# Residue replacements in a minibinder against AlsR

The target is the HTH-type transcriptional regulator AlsR (Als operon regulatory protein) from Enterobacteriaceae.

Target sequence: MALLERRELDAGIWRMAIEPAVGFTSIRLHESAFMVAVPEDHDLASRDSVPLAALRNEYFVTLPSVHSDWGFLQRVCQQAGFSPMIIREVVEPQTVLAMISMGIGITLMADGYAQMSWPGVVFRPLEERIPADLYIVYDQQQATPALEKTGGGVDGMMSVPDGD

Starting binder sequence: SVEYYAKFFRGSDDPDLRAAFERLVDAIERDKSNAEIDKAWVDLIAAIRKDAKKHPEGSEQWLELLNAYAFVNGVMNAYFLARQ

Computed backbone of the complex, before any changes:
């Protein structure tokens, strides 16, 4: 009974590293970085890369900080010397990009979104690497031999790589 | 849904939006080149963005056009992925 309960808590997939408690392990599954997304007619759209501080006077459209990367991104911006002016919070990433395509603001998004096409939106790398990596986190004391043997490999759990 | 947005575009008061939608549908149904279908997609999005500027931000029509943008891009990204 206790072993089954421990197995129910064994593993999960997160975009950013979680500080493990004693007995937990984090393994990076996918390297990723944040990019800036701007309207195609924005001055930044013509640049090869953008320093984070160049965004200090921009208006941001984001996902809510409670259930997204935006808590982390706000801290990163603050460490760079500014607090992002968030003018809209919306639930879905595609709605963020729709607003940007209509000139409402800019955002930061994981580079996986740049692999898709979003007419009216241009993605540019930042000069600074802001990690958007994916991790698997598991309880080493409850891990099965197969999980430990693979170094915490992915077993087909339901997580989406860009899960905002 | 596809049916909902087909009705949305075909019922639009904007003739450019209606025409851009029908050109995309025609390009897909006739299996035109990827470049031709991509252009029709970009043109429909431009028409959506142009029509959205006619409405107050946050109005019901503006929100419908925002959702239409998201829907069309979702369908077209999936369409091109399937052609790979």
């Amino acid at each position: 009974m206790a072993l089954l309960e421990r197995r129910e808590l064994d593993a999960g997939i997160w975009r950013m590293a979680i500080e493990p408690a004693v007995g937990f392990t984090s393994i990076r599954l996918h390297e990723s970085a944040f990019m800036v997304a701007v309207p195609e007619d924005h001055d930044l759209a013509s640049r090869d890369s953008v320093p984070l501080a160049a965004l200090r006077n921009e208006y941001f459209v984001t996902l809510p900080s409670v259930h997204s990367d935006w808590g982390f991104l706000q801290r990163v911006c603050q460490q760079a010397g500014f607090s992002p002016m968030i003018i809209r919070e919306v639930v879905e990433p595609q709605t963020v990009l729709a607003m940007i395509s209509m000139g409402i603001g800019i955002t930061l998004m994981a580079d996986g979104y740049a692999q898709m096409s979003w007419p009216g939106v241009v993605f540019r790398p930042l000069e600074e690497r802001i990690p958007a990596d994916l991790y698997i986190v598991y309880d080493q004391q409850q891990a099965t031999p197969a999980l430990e043997k693979t170094g915490g490999g992915v077993d087909g759990m339901m997580s989406v790589p860009d899960g905002d | 849904s596809v049916e909902y947005y087909a009705k949305f575009f075909r019922g639009s008061d904007d003739p450019d939006l209606r025409a851009a939608f029908e050109r995309l549908v025609d390009a897909i149904e006739r299996d035109k080149s990827n470049a031709e279908i991509d252009k029709a997609w970009v043109d429909l999005i431009a028409a959506i963005r142009k029509d959205a500027k006619k409405h107050p931000e946050g109005s019901e029509q503006w929100l419908e056009l925002l959702n239409a943008y998201a829907f069309v891009n979702g369908v077209m990204n999936a369409y091109f992925l399937a052609r790979q």

Every structure and binding outcome here comes from a computed prediction of the interface, not from measurement.

## N73T

Replacing binder Asn73 with threonine is predicted to boost binding over the starting design. This helix 4 position rests against target Trp118 before and after, while binder Leu66 loses contact with target Met102. Threonine's methyl group may suit the indole ring better than a polar amide does. The mutant becomes the current lead.

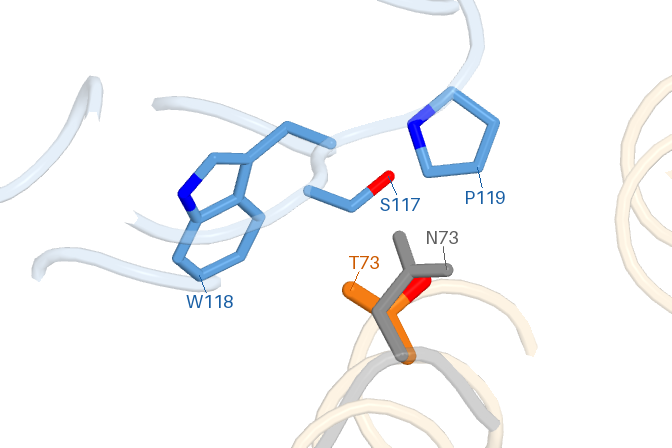
N73T beside target Ser117, Trp118 and Pro119, with the old side chain gray, the new one orange and target residues blue. Each close-up shows one of several predicted models, with close polar atoms joined by dashes; the text counts only contacts that most of the models share.

## E57Q+L65I

The calculation strongly disfavors E57Q+L65I relative to the current lead. In the binder's loop, Gln57 lies against target Ile104 as glutamate does. In helix 4, Leu65 only grazes target Met102, and Ile65 has no stable partner, although binder Tyr69 now reaches Met102. These small shifts do not explain so large a setback.

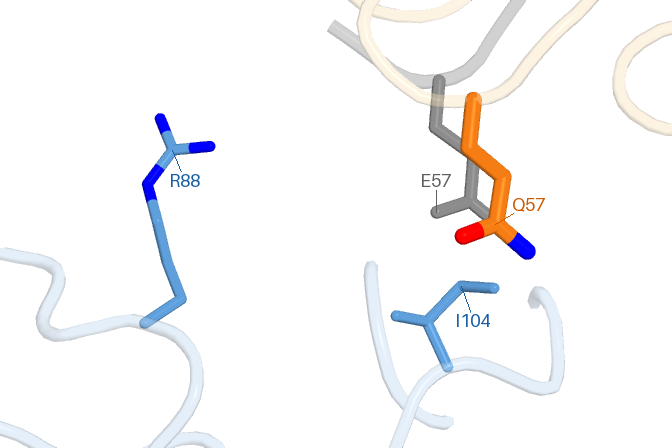
E57Q with target Arg88 and Ile104.

## W41Y+R49V

W41Y+R49V, with both replacements in helix 3, is expected to be a weaker binder than the current lead. Tyr41 keeps tryptophan's contacts with target Ser117 and Pro119 and adds a hydrogen bond to the Ser117 backbone. Val49 still touches target Ser101 but lacks arginine's salt bridge to Glu40, its hydrogen bond to the Ser101 backbone and its contact with Met102. Binder Lys53, Trp62 and Leu66 pick up Met102, but the lost polar bonds probably outweigh these gains.

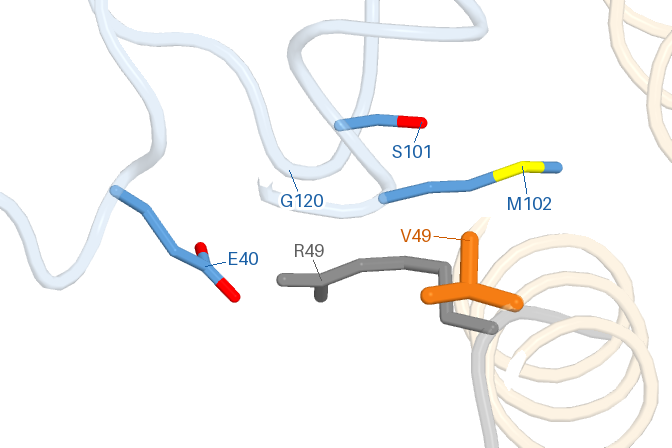
R49V among target Glu40, Ser101, Met102 and Gly120.

## A52L+G58A

Together, A52L and G58A are predicted to diminish binding. Leu52 in helix 3 meets target Met102 just as alanine does, and loop position 58 gives up a marginal contact with target Arg88. Binder Tyr69 gains contacts with target Met102 and Trp118, but binder Arg49 loses its Glu40 salt bridge and its packing against Ser101. The bulkier leucine may displace Arg49, one helical turn away, though the loop replacement could also contribute.

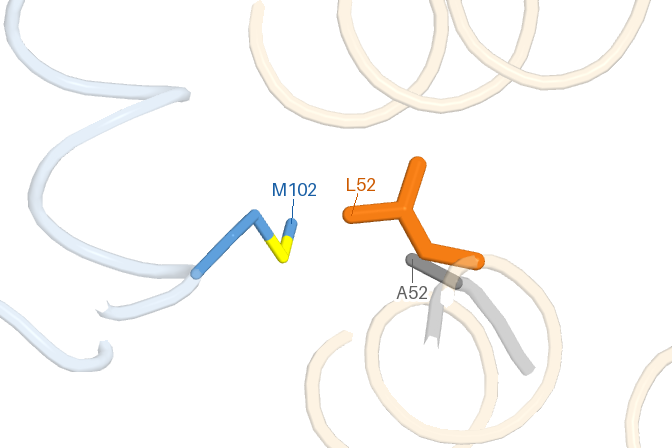
A52L next to target Met102.

## R49L+L65K

A much weaker binder is expected from R49L+L65K. Leu49 retains only a contact with target Ser101, since a hydrocarbon side chain cannot reproduce arginine's salt bridge or hydrogen bond. Lys65 finds no steady partner. Binder Lys53, Trp62 and Leu66 again meet target Met102, with Leu66 leaving Met99. Losing arginine is a likely cost, but its share cannot be separated from that of losing Leu65.

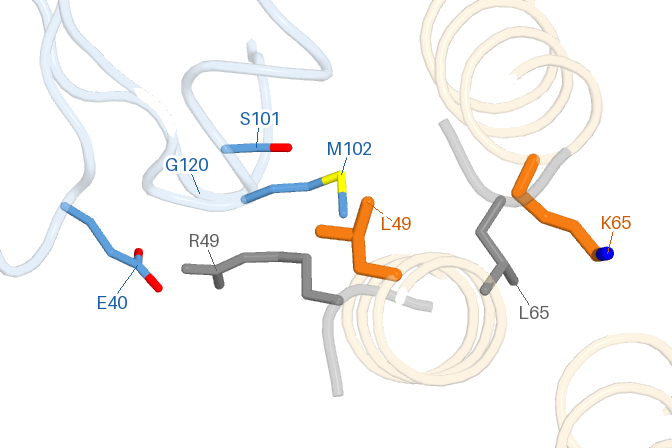
R49L+L65K with target Glu40, Ser101, Met102 and Gly120.

## R49L+E57D

R49L+E57D is heavily disfavored by the calculation. The mutant cannot be placed reliably on the target, so its contacts are unknown. It removes the arginine that holds target Glu40 and Ser101 and shortens the loop side chain beside target Ile104, which may loosen both regions at once.

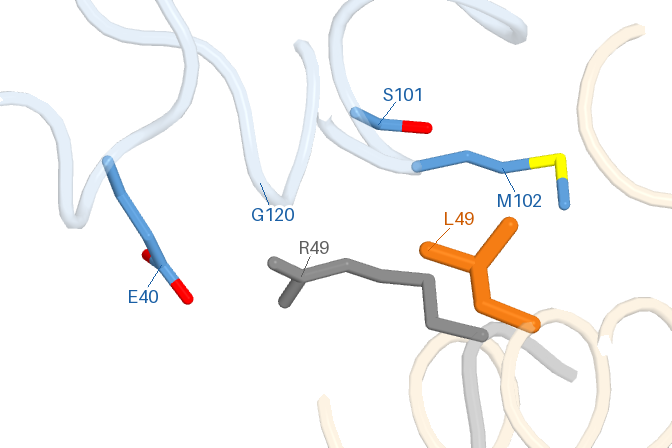
R49L shown with target Glu40, Ser101, Met102 and Gly120.

## L65I

On its own, L65I is predicted to diminish binding sharply. The faint contact with target Met102 disappears and binder Arg49 stops packing against target Ser101, which hardly accounts for the size of the effect. Isoleucine branches close to the backbone and may disturb helix 4 or its fit within the binder. This replacement alone could explain the result for E57Q+L65I.

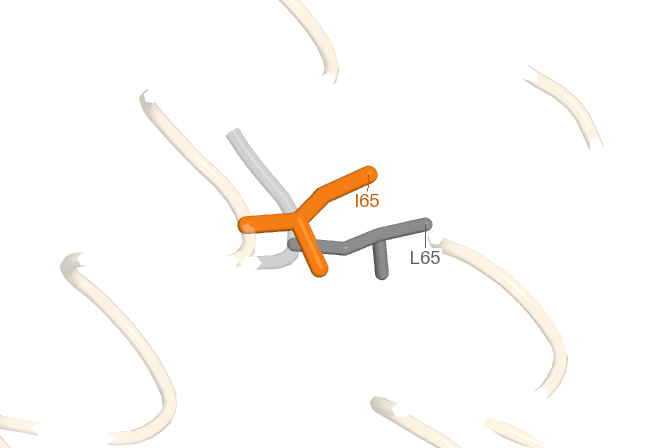
L65I, with no target residue near enough to draw.

## A52L+Y69E

The A52L+Y69E mutant is expected to bind far more weakly than the current lead, and its modelled placement is too uncertain to assign contacts. In the lead, Ala52 touches target Met102, while Tyr69 of helix 4 covers target Ala98 and Ser101 and hydrogen-bonds to the Pro119 backbone. Glutamate lacks both the ring and the hydroxyl donor, and its charge plausibly suits this largely nonpolar patch poorly. Leu52 may add to the penalty.

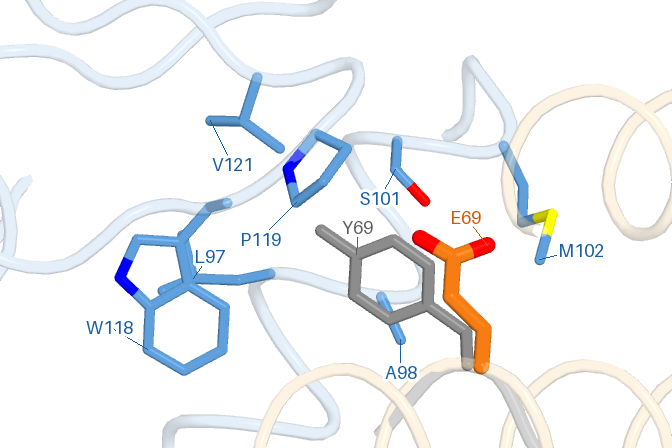
Y69E, laid onto the earlier design's pose, with target Leu97, Ala98, Ser101, Met102, Trp118, Pro119 and Val121.

## W41Y+L66I

The calculation favors W41Y+L66I. Tyr41 again preserves the packing against target Ser117 and Pro119 and adds a hydrogen bond to the Ser117 backbone. In helix 4, Ile66 keeps target Ala98 and Met99 and trades Thr95 for Met102. Binder Tyr69 also gains Met102, while Arg49 loses its packing against target Ser101. Either the new bond or the more hydrophobic packing could be responsible. Both replacements join N73T in the current lead.

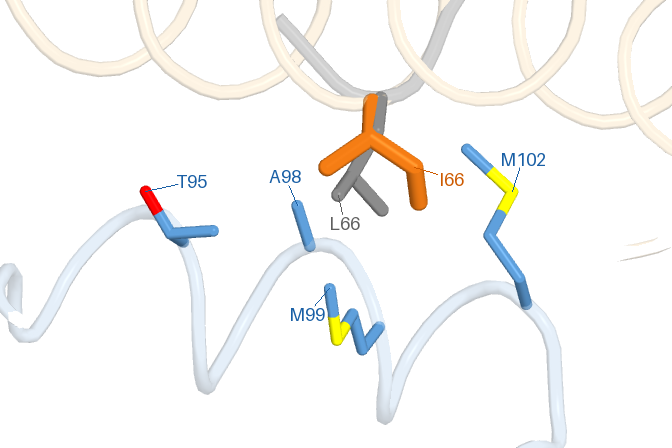
L66I among target Thr95, Ala98, Met99 and Met102.

## R49W+L65F

Predicted binding falls steeply with R49W+L65F. Trp49 lies against target Ser101 and Met102 and hydrogen-bonds to Ser101, but forfeits the Glu40 salt bridge and the Gly120 contact. Phe65 makes no lasting target contact, and binder Ile66 loses target Met99. Aromatic bulk appears to be a poor substitute at one or both positions.

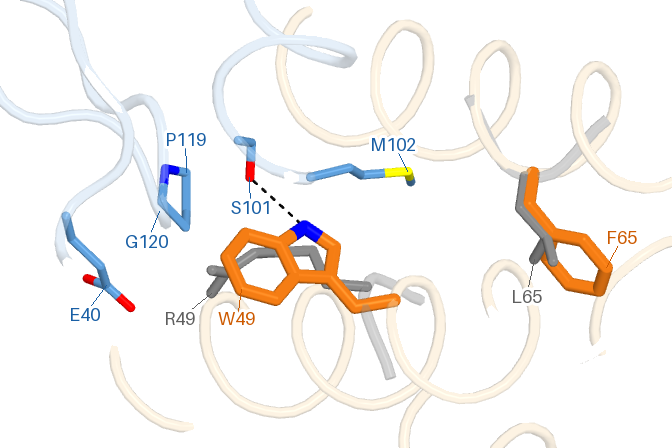
R49W+L65F with target Glu40, Ser101, Met102, Pro119 and Gly120.

## I66L+Y69H

I66L+Y69H leaves predicted binding about the same. Leu66 touches the same target residues as isoleucine. His69 keeps tyrosine's contacts with target Ala98, Ser101 and Met102, and hydrogen-bonds to Ser101 instead of the Pro119 backbone. Nearby contacts rearrange, with binder Trp62 moving from target Met99 to Met102. Another ring able to donate a hydrogen bond thus seems acceptable at position 69. The current lead is retained.

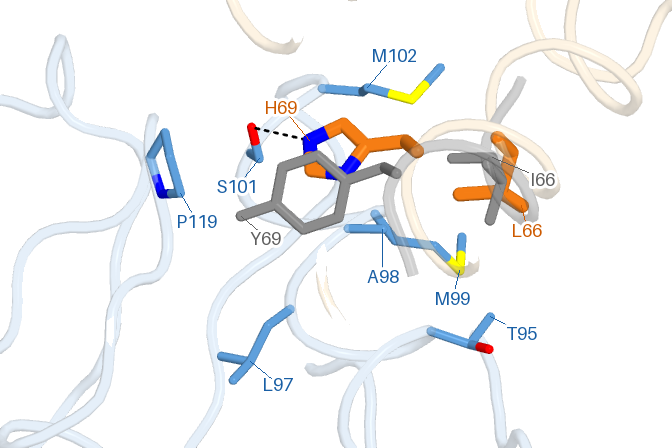
I66L+Y69H with target Thr95, Leu97, Ala98, Met99, Ser101, Met102 and Pro119.

## E60R

The calculation is essentially indifferent to E60R. Neither side chain at this helix 4 position engages the target steadily, which probably explains why reversing the charge matters little. The replacement is not carried forward.

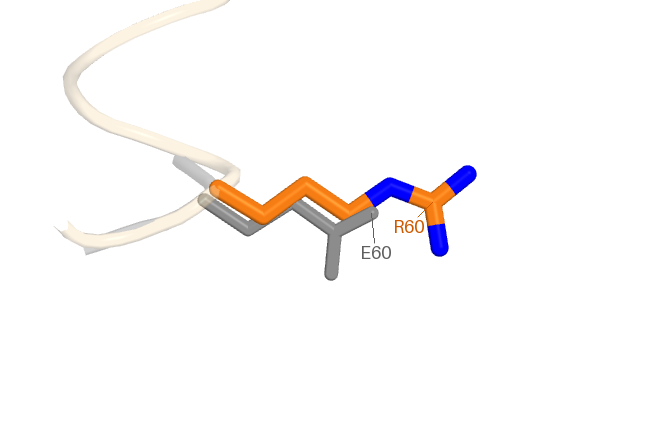
E60R, with no target residue within drawing range.

## I66L+A70K

I66L+A70K is expected to be a stronger binder than the current lead. In helix 4, Ala70 touches only target Gln94, whereas Lys70 also reaches Thr95 and Ala98, hydrogen-bonds to Thr95 and forms a salt bridge with Glu92. Leu66 keeps isoleucine's partners. Elsewhere, target Met102 exchanges binder Arg49 and Tyr69 for Trp62, and Arg49 regains its packing against target Ser101. Lysine's reach is the likelier source of the gain, although it is not tested alone. This mutant becomes the current lead, restoring the original Leu66.

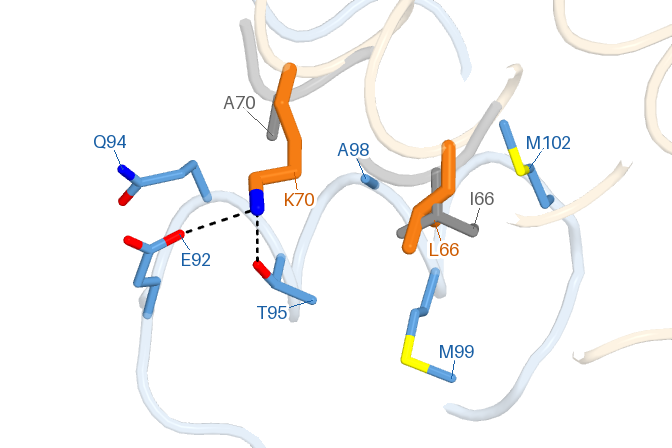
I66L+A70K with target Glu92, Gln94, Thr95, Ala98, Met99 and Met102.

## Y41L+E57N

Combining Y41L with E57N is predicted to diminish binding. Leu41 loses tyrosine's hydrogen bond and its hold on target Ser117 and Pro119, and binder Val42 also leaves Pro119. Asn57 stays against target Ile104 but cannot form the salt bridge that Glu57 makes with target Arg88 in the lead. New contacts elsewhere, including binder Met76 with target Ser117, apparently do not compensate. Either replacement could contribute to the decline.

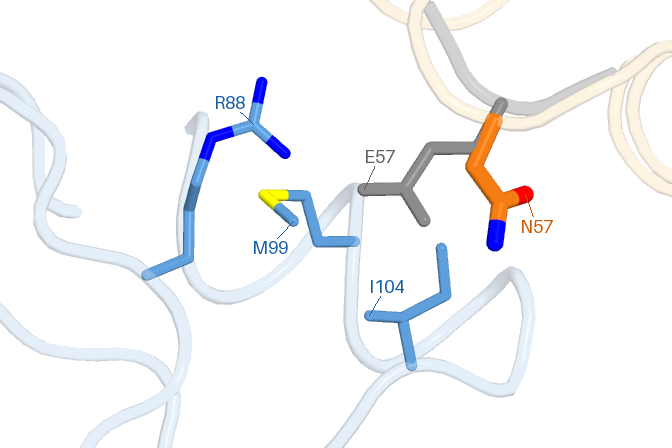
E57N near target Arg88, Met99 and Ile104.

## A52E+K70M

A52E+K70M is disfavored by a wide margin in the calculation. Met70 preserves the packing against target Gln94, Thr95 and Ala98 but loses lysine's salt bridge and hydrogen bond. Glu52 still touches target Met102, now placing a charge against a hydrophobic side chain. Binder Trp62 loses Met102, and Val42 loses target Pro119. Both the misplaced charge and the missing polar bonds are plausible costs.

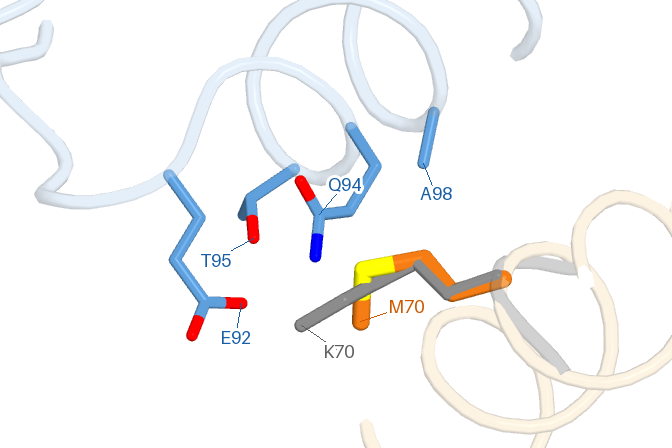
K70M beside target Glu92, Gln94, Thr95 and Ala98.

## E57V+K70I

E57V+K70I is expected to bind about as well as the current lead, which stays in place. The salt bridges to target Arg88 and Glu92 and the hydrogen bond to Thr95 all vanish, yet Val57 still meets target Ile104, and Ile70 covers Gln94, Thr95 and Ala98. Nonpolar packing may therefore stand in for these polar bonds. By inference, Leu41 and Glu52 are the likelier liabilities in the two preceding mutants.

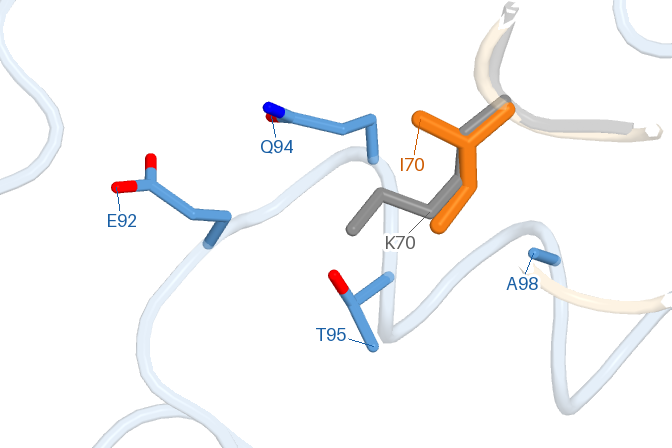
K70I beside target Glu92, Gln94, Thr95 and Ala98.

## W41Y+A70K+N73T and the preferences of AlsR

The best design overall carries W41Y+A70K+N73T. It is predicted to bind far more strongly than the starting design, with a confidently modelled interface.

Final binder sequence: SVEYYAKFFRGSDDPDLRAAFERLVDAIERDKSNAEIDKAYVDLIAAIRKDAKKHPEGSEQWLELLNAYKFVTGVMNAYFLARQ

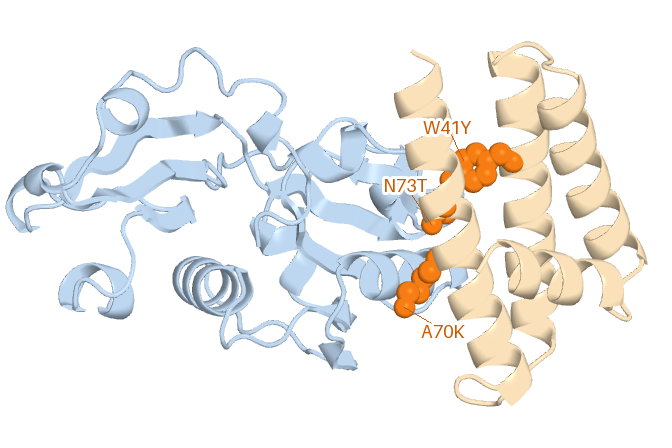
The whole final complex, with the target pale blue, the binder pale orange and side chains that differ from the start as orange spheres.

The predictions favor a binder whose helices 3 and 4 cover both the target helix from Gln94 to Met102 and the target loop from Met116 to Gly120. Along that loop, they favor an aromatic hydrogen-bond donor at binder position 41, nonpolar Val42 and Ile45 against Pro119, and threonine over asparagine at 73 against Trp118. Binder Asn77, never varied, also bonds to the target Ser117 backbone. At position 49 they favor arginine, which links target Glu40 and Ser101. Every mutant lacking it fares worse, though each carries a second replacement.

Against the target helix, the favored binder surface has a small Ala52, a bulky Trp62, leucine or isoleucine at 66, and a hydrogen-bonding ring, tyrosine or histidine, at 69. Position 70 appears to benefit from a side chain that reaches target Thr95 and Ala98. Lysine serves there, but its salt bridge and that of binder Glu57 seem replaceable by nonpolar packing.

The predictions argue against removing Arg49 and, less directly, against leucine at 41 or 52 and glutamate at 52 or 69. They also favor keeping binder Leu65, where even isoleucine is strongly disfavored although the position scarcely meets the target.